# Side-chain replacements in an antibody Fv against GroES

Target, the co-chaperonin GroES: MNIRPLGDRVVIKRVEAEETTKSGIVLPGAAKEKPQVAEVIAVGPGGLVDGKEVKMELKVGDKVLFSKYAGNEVKIEGEEVTILKQDDILAVVEG

Starting Fv: VH: QVQLVQSGAEVKKPGASVKVSCKAFGYTFTDYVIHWVRQAPGQGLEWVGWINHKGDKTNYAQKFQGRVTMTRDTSISTAYMELSRLRSDDTAVYYCARDNEDSFALLIWGQGTMVTVSS VL: DIQMTQSPSSVSASVGDRVTIACRASESISKYLNWYQQRPGKAPQLLIYAASKLYSGVPSRFSGSGSGTDFTLTINSLQPEDFATYYCQQESSFPYTFGGGTKLEIK

A model of the two together, with the target as the first chain:
């Protein structure tokens, strides 16, 4: 994948629906968002974004929860990916 | 009990605009995204776009980009779709739809609004 | 955009028959595939989500299968209320796209 997100953005790829249901994660507030599981495939540098210093906490390979309606879907080299801000990530799935 | 009720049929001339309303009942309106799907007479289903929970983000199919505007008014639990510069091939039934509680499949559909574009 | 090709476009069948409807995606959509039933003059109704999961209250004679690009809807032992048009729809990415529909008619 030849993509380098800028600022506080990350690039994620949605994982399969069966893996989503096996996560077992139930977040009361996140139920409205109906979180999906994805994998982080690229991370921006962070730094000064809109007048605020942003530290990137996400790493390539992290499994994350995000809202299906967050970010922007784009096709890169035949792959469908989503570009969104780190703040739009709901959680990192540990384990 | 959960339902989406749409405004009545519209007849428009080419070049005009139409605004279809979709009022929600029986659920917390701000918990769900609203999608719009259309169906030309005798044809299949075509996704138009969605408007998010707050109404501050939309996603439109490319063929409608620049002609469609989706809005929502949370004080009256109503979503709107406005389509401008109408042409004859915009003649269709326009549906609003809400996704499922446990998935993103479109579960609750309005009854549809027929929009006819003719000279 | 992901193209959804549905076949056949129509089928004639009798009450009690078994019918299989195919849906093919132009690229892998994993299991992000839904099936809808539409009666004439009515809005679509959800039957199956995630390729194979029956929505609550849908009769067990409906089943879905497939993953990747090839999917099927099977209706066992057709009932009179099953004569309708059926659509597949991918939810892997936006824009959502639908198959062209399969009209199931009484023979």
């Amino acid at each position: 994948m030849n993509i380098r997100p800028l600022g506080d953005r990350v690039v994620i790829k949605r994982v399969e629906a069966e893996e989503t249901t096996k996560s077992g994660i139930v977040l009361p507030g996140a139920a409205k968002e109906k979180p999906q599981v994805a994998e982080v495939i690229a991370v921006g540098p962070g730094g000064l974004v809109d007048g605020k210093e942003v530290k990137m906490e996400l790493k390539v390979g992290d499994k994350v929860l995000f809202s299906k309606y967050a970010g922007n879907e784009v096709k890169i080299e035949g792959e469908e990916v989503t570009i969104l801000k780190q703040d739009d990530i709901l959680a990192v799935v540990e384990g | 009990q959960v339902q989406l009720v749409q405004s009545g049929a519209e007849v428009k001339k080419p070049g005009a605009s139409v605004k279809v309303s979709c009022k929600a009942f029986g659920y917390t309106f701000t918990d769900y995204v609203i999608h719009w799907v259309r169906q030309a007479p005798g044809q299949g289903l075509e996704w138009v776009g969605w408007i998010n929970h707050k109404g501050d983000k939309t996603n439109y199919a490319q063929k409608f980009q620049g002609r469609v505007t989706m809005t929502r008014d949370t004080s009256i639990s109503t979503a709107y779709m406005e389509l401008s510069r109408l042409r004859s091939d915009d003649t269709a039934v326009y549906y609003c739809a809400r996704d499922n509680e446990d998935s993103f499949a479109l579960l609750i559909w309005g009854q549809g609004t027929m929009v006819t574009v003719s000279s | 955009d992901i193209q959804m090709t549905q076949s056949p476009s129509s089928v004639s069948a009798s009450v009690g028959d078994r019918v299989t409807i195919a849906c093919r995606a132009s690229e892998s959509i994993s299991k992000y595939l839904n099936w809808y039933q539409q009666r004439p003059g009515k809005a679509p109704q959800l039957l199956i989500y995630a390729a194979s999961k029956l929505y609550s209250g849908v009769p067990s004679r409906f089943s879905g299968s497939g993953s990747g690009t090839d999917f099927t809807l099977t209706i066992n032992s057709l009932q009179p209320e099953d004569f309708a048009t059926y659509y597949c729809q991918q939810e892997s990415s936006f824009p959502y796209t639908f198959g062209g529909g399969t009209k199931l008619e009484i023979k």

Numbering is sequential along each chain. Antibody residues carry VH or VL, and residues without either label belong to GroES.

The site centres on the loop residues K68 and Y69. VH V33, VH W50, VH F104 and VL F94 surround Y69, while VH H35 and VH D99 hydrogen-bond to it. Salt bridges join VH D31 to K32, VH D99 to K34, VL E91 to R14 and VL E27 to K75.

All structures and binding effects here are computed and would need experimental confirmation.

## VH F104Y

With VH F104Y, predicted binding comes out far stronger than for the starting Fv. This CDR-H3 ring still rests against K34, Q36, K68 and Y69, and now also hydrogen-bonds to the backbone of E33, K34 and K68. The added hydroxyl probably anchors both stretches of target without sacrificing aromatic contact. Elsewhere, VL S92 gains bonds to R14 and K68, and VL S93 to E80. This candidate becomes the parent sequence.

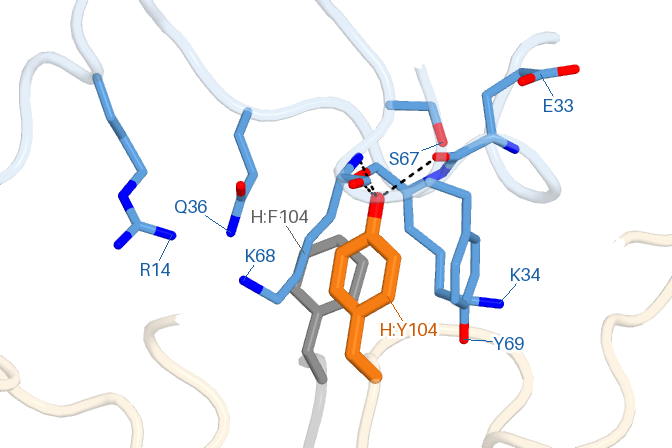
VH F104Y, with the old side chain gray, the new one orange, and GroES residues including E33, K34, K68 and Y69 blue. The close-ups each come from a single predicted structure, whose polar contacts are dashed; only those that persist from model to model count as bonds in the text.

## VH V33Y/VL S30R

What VH V33Y/VL S30R does is sharply reduce predicted binding. In the parent sequence, VH V33 in CDR-H1 touches Y69, while VL S30 in CDR-L1 only grazes E16. The candidate cannot be placed reliably on the target. Tyrosine may crowd Y69, but the two replacements are not separated.

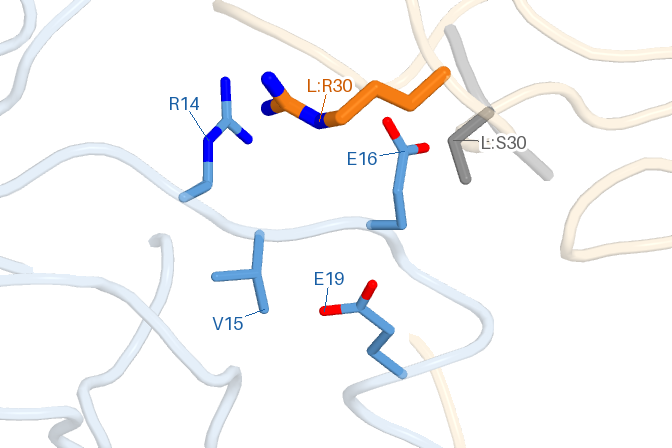
VL S30R with GroES R14, V15, E16 and E19.

## VH N100D

Against the target, the VH N100D form is predicted to perform worse than the parent sequence. This CDR-H3 residue loses its backbone hydrogen bond to K34, and VH Y104 exchanges its backbone partners for P35. An acid near lysine might look attractive, but no salt bridge forms, and the loop seems to shift instead.

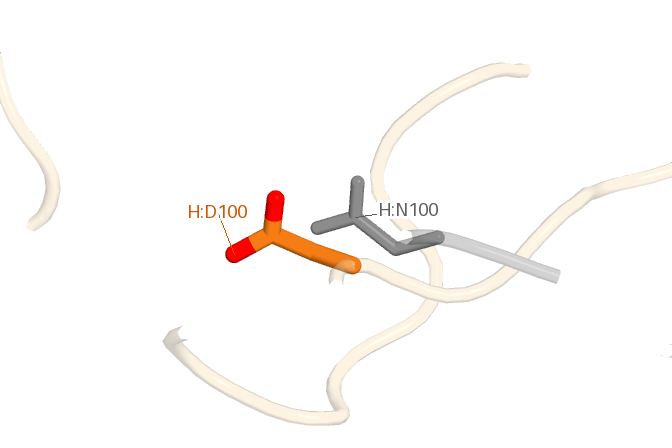
VH N100D, with no GroES residue close enough to draw.

## VH V33H/VH D99E

What happens to modelled binding with VH V33H/VH D99E is that it drops steeply. Both original residues contact Y69, and VH D99 in CDR-H3 also pairs with K34. No dependable complex emerges. A polar ring and a longer acid may together fit poorly around Y69.

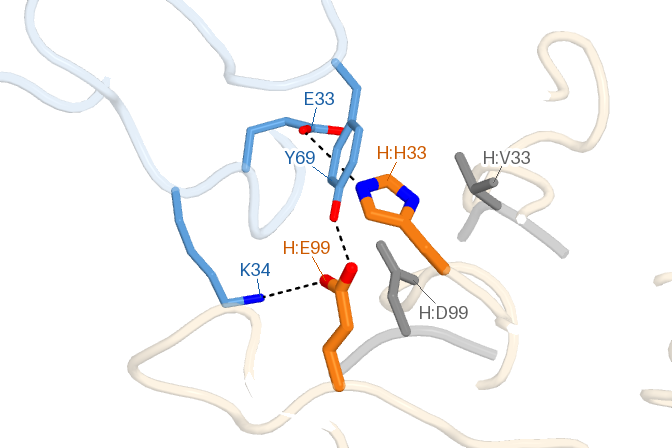
VH V33H/VH D99E with GroES E33, K34 and Y69.

## VH W50F/VL E91D

With VH W50F/VL E91D, computed binding comes out stronger than for the parent sequence. The smaller CDR-H2 ring still meets Y69, and the shorter CDR-L3 acid keeps its backbone hydrogen bond to K68. VH K57 loses a bond to the Y69 backbone. These contacts do not explain the gain, and neither replacement can take individual credit. Both are carried into the new parent sequence.

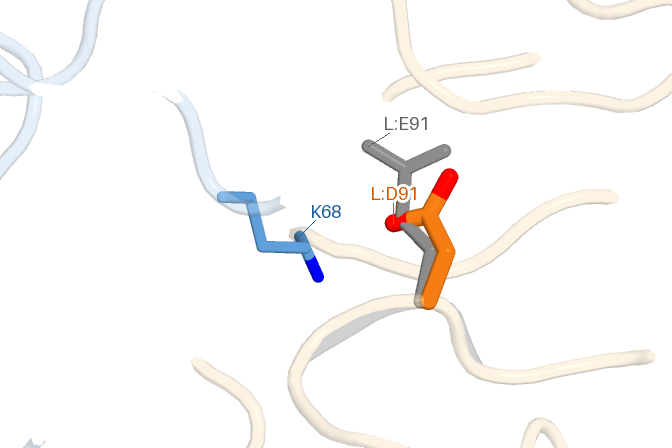
VL E91D with GroES K68.

## VH Y104F

What VH Y104F does, basically, is reduce predicted binding. The ring keeps its neighbours but loses its hydrogen bonds to the E33, K34 and K68 backbone. VH S103 regains a backbone bond to K34, apparently without compensating. The reversal supports a role for the hydroxyl.

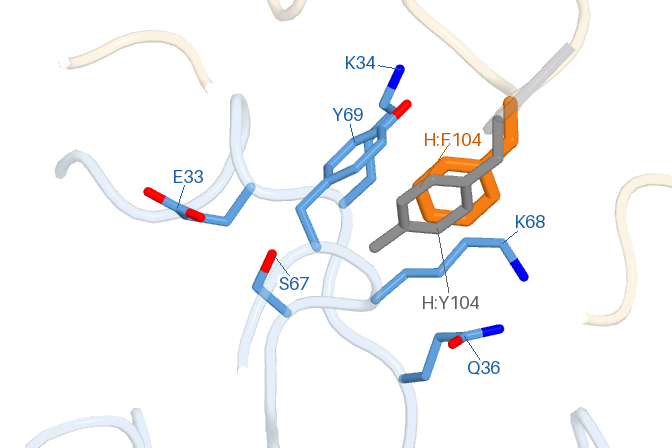
VH Y104F with GroES E33, K34, Q36, K68 and Y69.

## VL D91T

Against the target, the VL D91T form is expected to perform far worse than the parent sequence. The aspartate bonds to K68 through its backbone, which threonine could also do in principle, yet no trustworthy binding arrangement results. Losing negative charge near K68, or adding a branch beside the backbone, may be responsible.

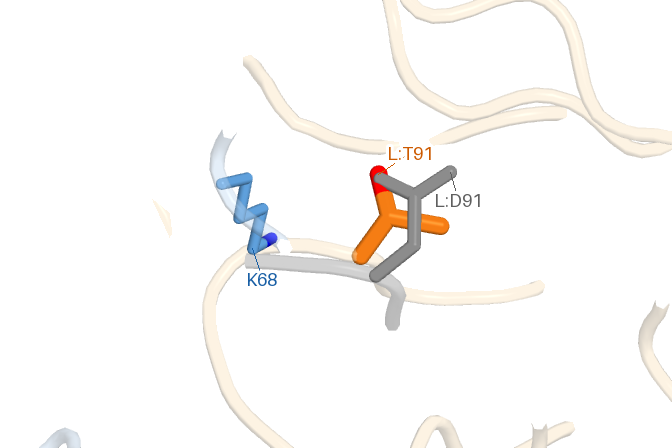
VL D91T with GroES K68.

## VH Y104E

What happens to predicted binding with VH Y104E is that it falls a long way. Glutamate could in theory pair with K34 or K68, but the Fv finds no convincing placement. Charge is probably a poor substitute for a ring lying against those lysines, Q36 and Y69.

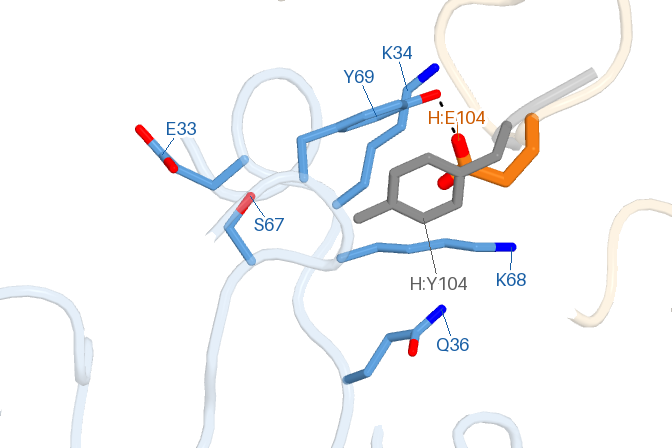
VH Y104E with GroES K34, Q36, K68 and Y69.

## VL S92D

With VL S92D, modelled binding comes out about equal to that of the parent sequence. The CDR-L3 side chain turns its hydrogen bond to R14 into a salt bridge, but also brings negative charge close to E80. Attraction and repulsion plausibly cancel, and the serine stays.

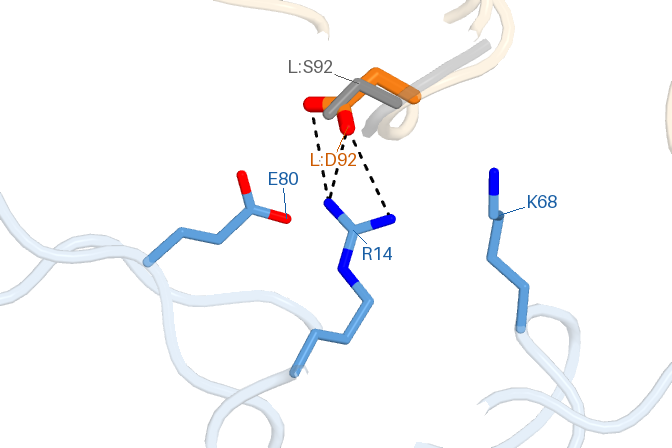
VL S92D with GroES R14, K68 and E80.

## VH Y104V/VL F94M

What VH Y104V/VL F94M does is greatly reduce expected binding. Both original rings, in CDR-H3 and CDR-L3, lie against K68 and Y69. The new contacts are too uncertain to read, but valine and methionine probably cannot supply the same broad surfaces, and the hydroxyl is gone too.

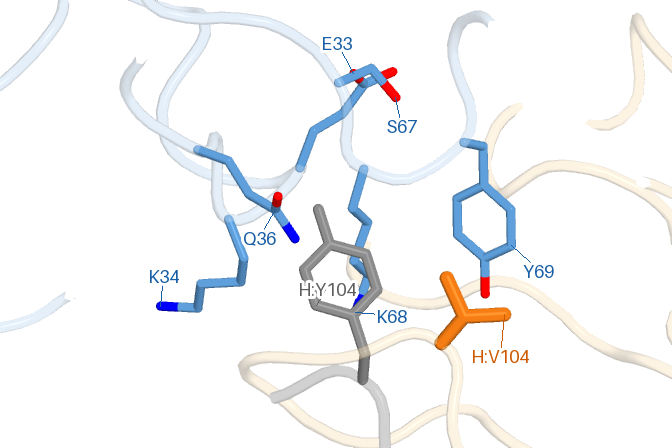
VH Y104V with GroES K34, Q36, K68 and Y69.

## VH S103G/VL S92D

Against the target, the VH S103G/VL S92D form is predicted to perform far worse than the parent sequence. VH S103 only brushes K34, whereas glycine makes a backbone bond to Y69. VL D92 again pairs with R14 near E80, while VH D31 and VH D99 lose their salt bridges. Since VL S92D alone is about neutral, the glycine is implicated, alone or in combination, perhaps by letting CDR-H3 rearrange.

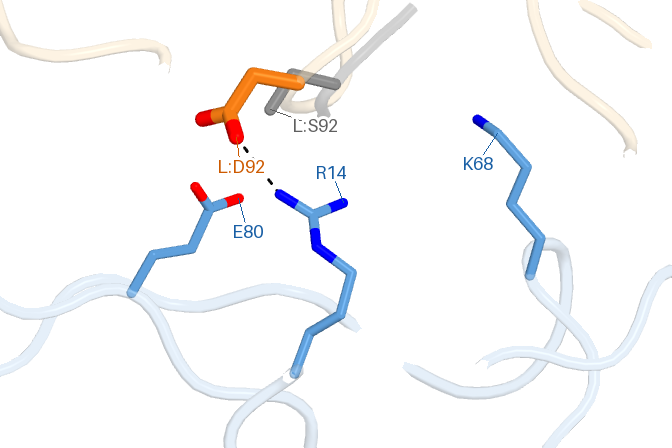
VL S92D with GroES R14, K68 and E80.

## VH D31Q/VH D99E

What happens to computed binding with VH D31Q/VH D99E is that it goes down sharply. In CDR-H1, glutamine trades the K32 salt bridge for bonds to the A30 and K32 backbone. VH E99 retains the aspartate's contacts with K34 and Y69, but VH Y104 loses its bond to K68. Either the missing charge pair or the longer acid could be costly.

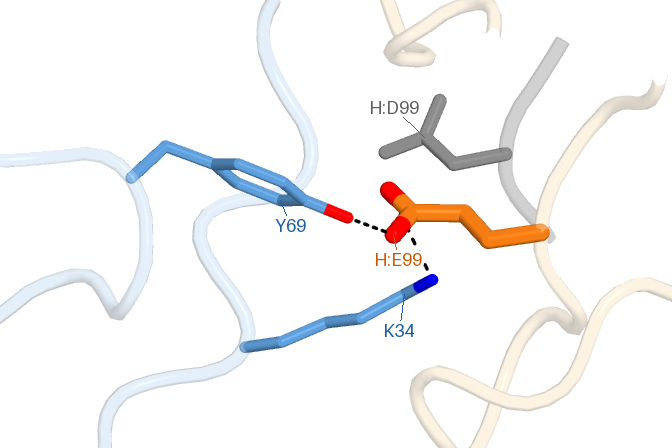
VH D99E with GroES K34 and Y69.

## VH V33L

With VH V33L, predicted binding comes out far weaker than for the parent sequence. Valine sits against Y69, while leucine yields no reliable complex. Both are hydrophobic, so the position seems to depend on valine's compact size or branching.

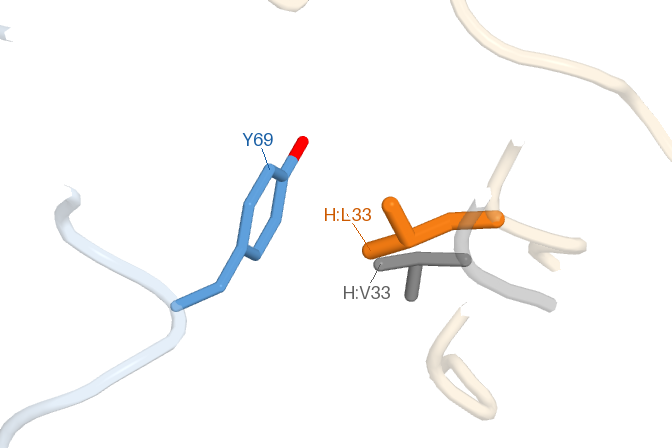
VH V33L with GroES Y69.

## VH D99A/VL S93I

What VH D99A/VL S93I does is lower modelled binding. Alanine gives up the K34 salt bridge and Y69 hydrogen bond, and VH N100 and VH Y104 also lose contacts with K34. In CDR-L3, isoleucine leans against E73 and E80, where serine hydrogen-bonds to E80. Both replacements remove polar partners, so either may contribute.

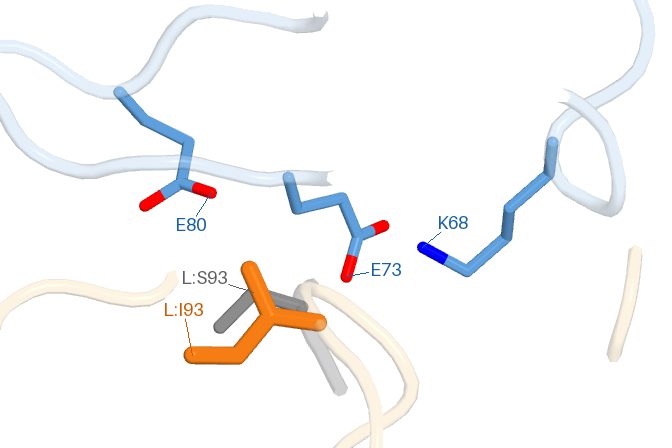
VL S93I with GroES K68, E73 and E80.

## VH Y104F/VL S30A

Against the target, the VH Y104F/VL S30A form is expected to perform worse than the parent sequence. Alanine, like serine, scarcely reaches E16, while phenylalanine again loses the bonds to the target backbone. The result resembles VH Y104F alone, suggesting that the missing hydroxyl dominates.

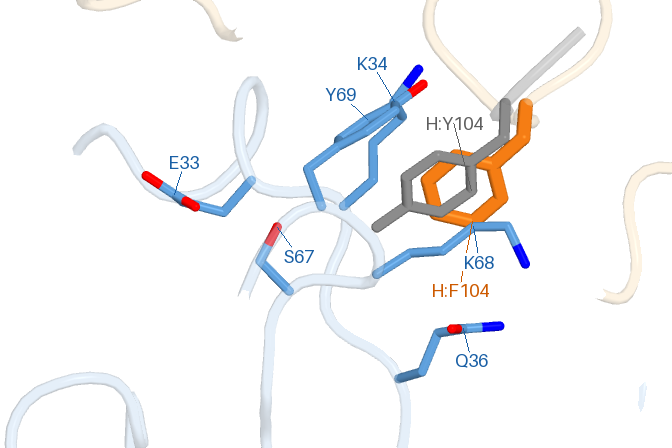
VH Y104F with GroES E33, K34, K68 and Y69.

## VH H53Y/VH Y104E

What happens to predicted binding with VH H53Y/VH Y104E is that it plunges. VH H53 in CDR-H2 has only marginal contact with E33, and the candidate's placement is unresolved. VH Y104E alone already causes a large drop, so the new tyrosine shows no rescue and its own effect remains unknown.

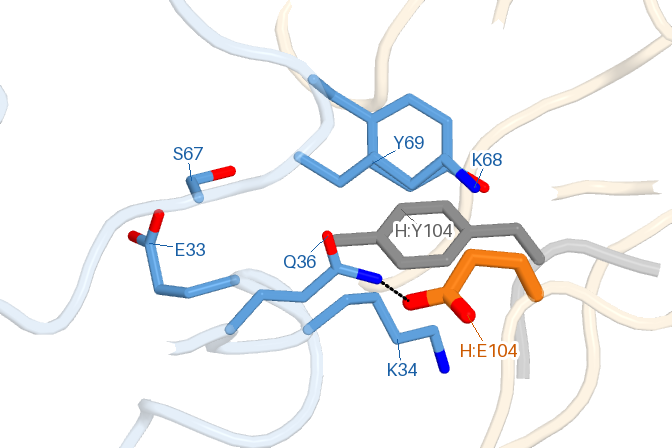
VH Y104E with GroES K34, Q36, K68 and Y69.

## VL S93T/VL F94Y

With VL S93T/VL F94Y, computed binding comes out far weaker than for the parent sequence. The original serine bonds to E80, and the phenylalanine touches K68 and Y69 while its backbone bonds to E73. No credible complex shows what changes, but CDR-L3 may lack room for the extra methyl, the extra hydroxyl, or both.

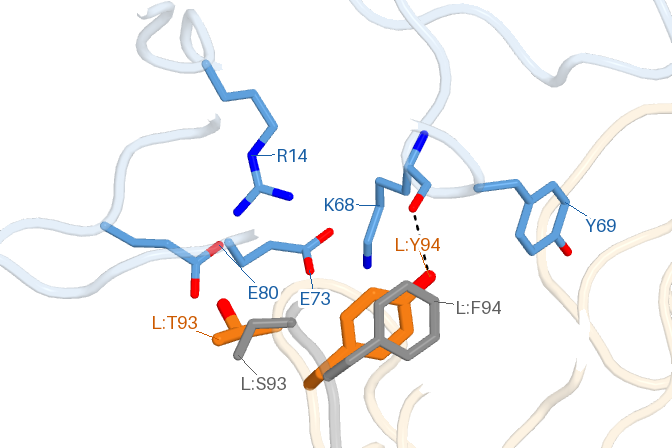
VL S93T/VL F94Y with GroES K68, Y69, E73 and E80.

## VH V33Y/VL S93H

What VH V33Y/VL S93H does is cut predicted binding severely. Rings replace the small side chains facing Y69 and E80, and the binding geometry becomes uncertain. Crowding at Y69 would agree with VH V33L, although histidine may also contribute.

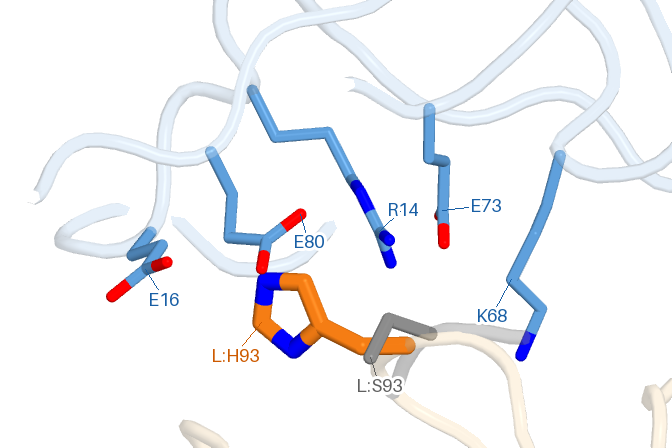
VL S93H with GroES R14, E16, K68, E73 and E80.

## The resulting Fv and what GroES wants

The best design is VH W50F/VH F104Y/VL E91D. It is predicted to bind far better than the starting Fv, with moderate confidence in the modelled interface.

Final Fv: VH: QVQLVQSGAEVKKPGASVKVSCKAFGYTFTDYVIHWVRQAPGQGLEWVGFINHKGDKTNYAQKFQGRVTMTRDTSISTAYMELSRLRSDDTAVYYCARDNEDSYALLIWGQGTMVTVSS VL: DIQMTQSPSSVSASVGDRVTIACRASESISKYLNWYQQRPGKAPQLLIYAASKLYSGVPSRFSGSGSGTDFTLTINSLQPEDFATYYCQQDSSFPYTFGGGTKLEIK

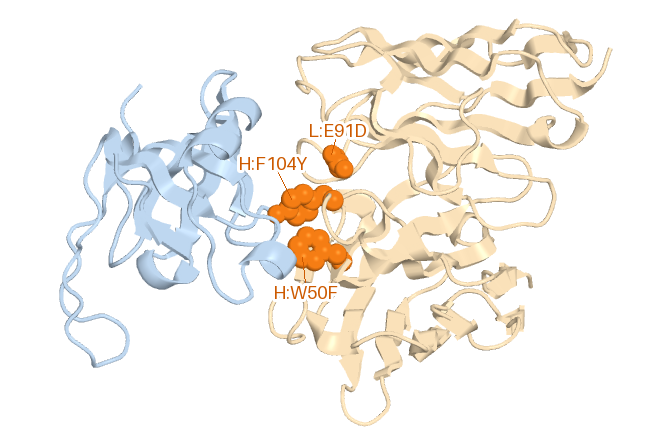
The whole complex, with GroES pale blue, the Fv pale orange, and VH F50, VH Y104 and VL D91 as orange spheres.

The predictions favor a close fit around K68 and Y69. The clearest preference is tyrosine at VH 104, whose ring covers target side chains while its hydroxyl reaches the backbone. Compact VH V33, aromatic VH F50 and VL F94, and hydrogen-bonding VH H35 also surround Y69.

The favored design keeps short acids at VH 31 for K32, VH 99 for K34 and Y69, and VL 91 near K68, although the two VH positions are tested only in pairs. VH N100 and VH S103 appear to preserve the shape of CDR-H3. Serines at VL 92 and VL 93 suit the mixed charges of R14 and E80.

The predictions argue against enlarging VH V33, removing the ring or hydroxyl of VH Y104, and putting threonine at VL 91. They also give no reward for the acids introduced at VH 100, VH 104 or VL 92, despite a nearby target lysine or arginine in each case.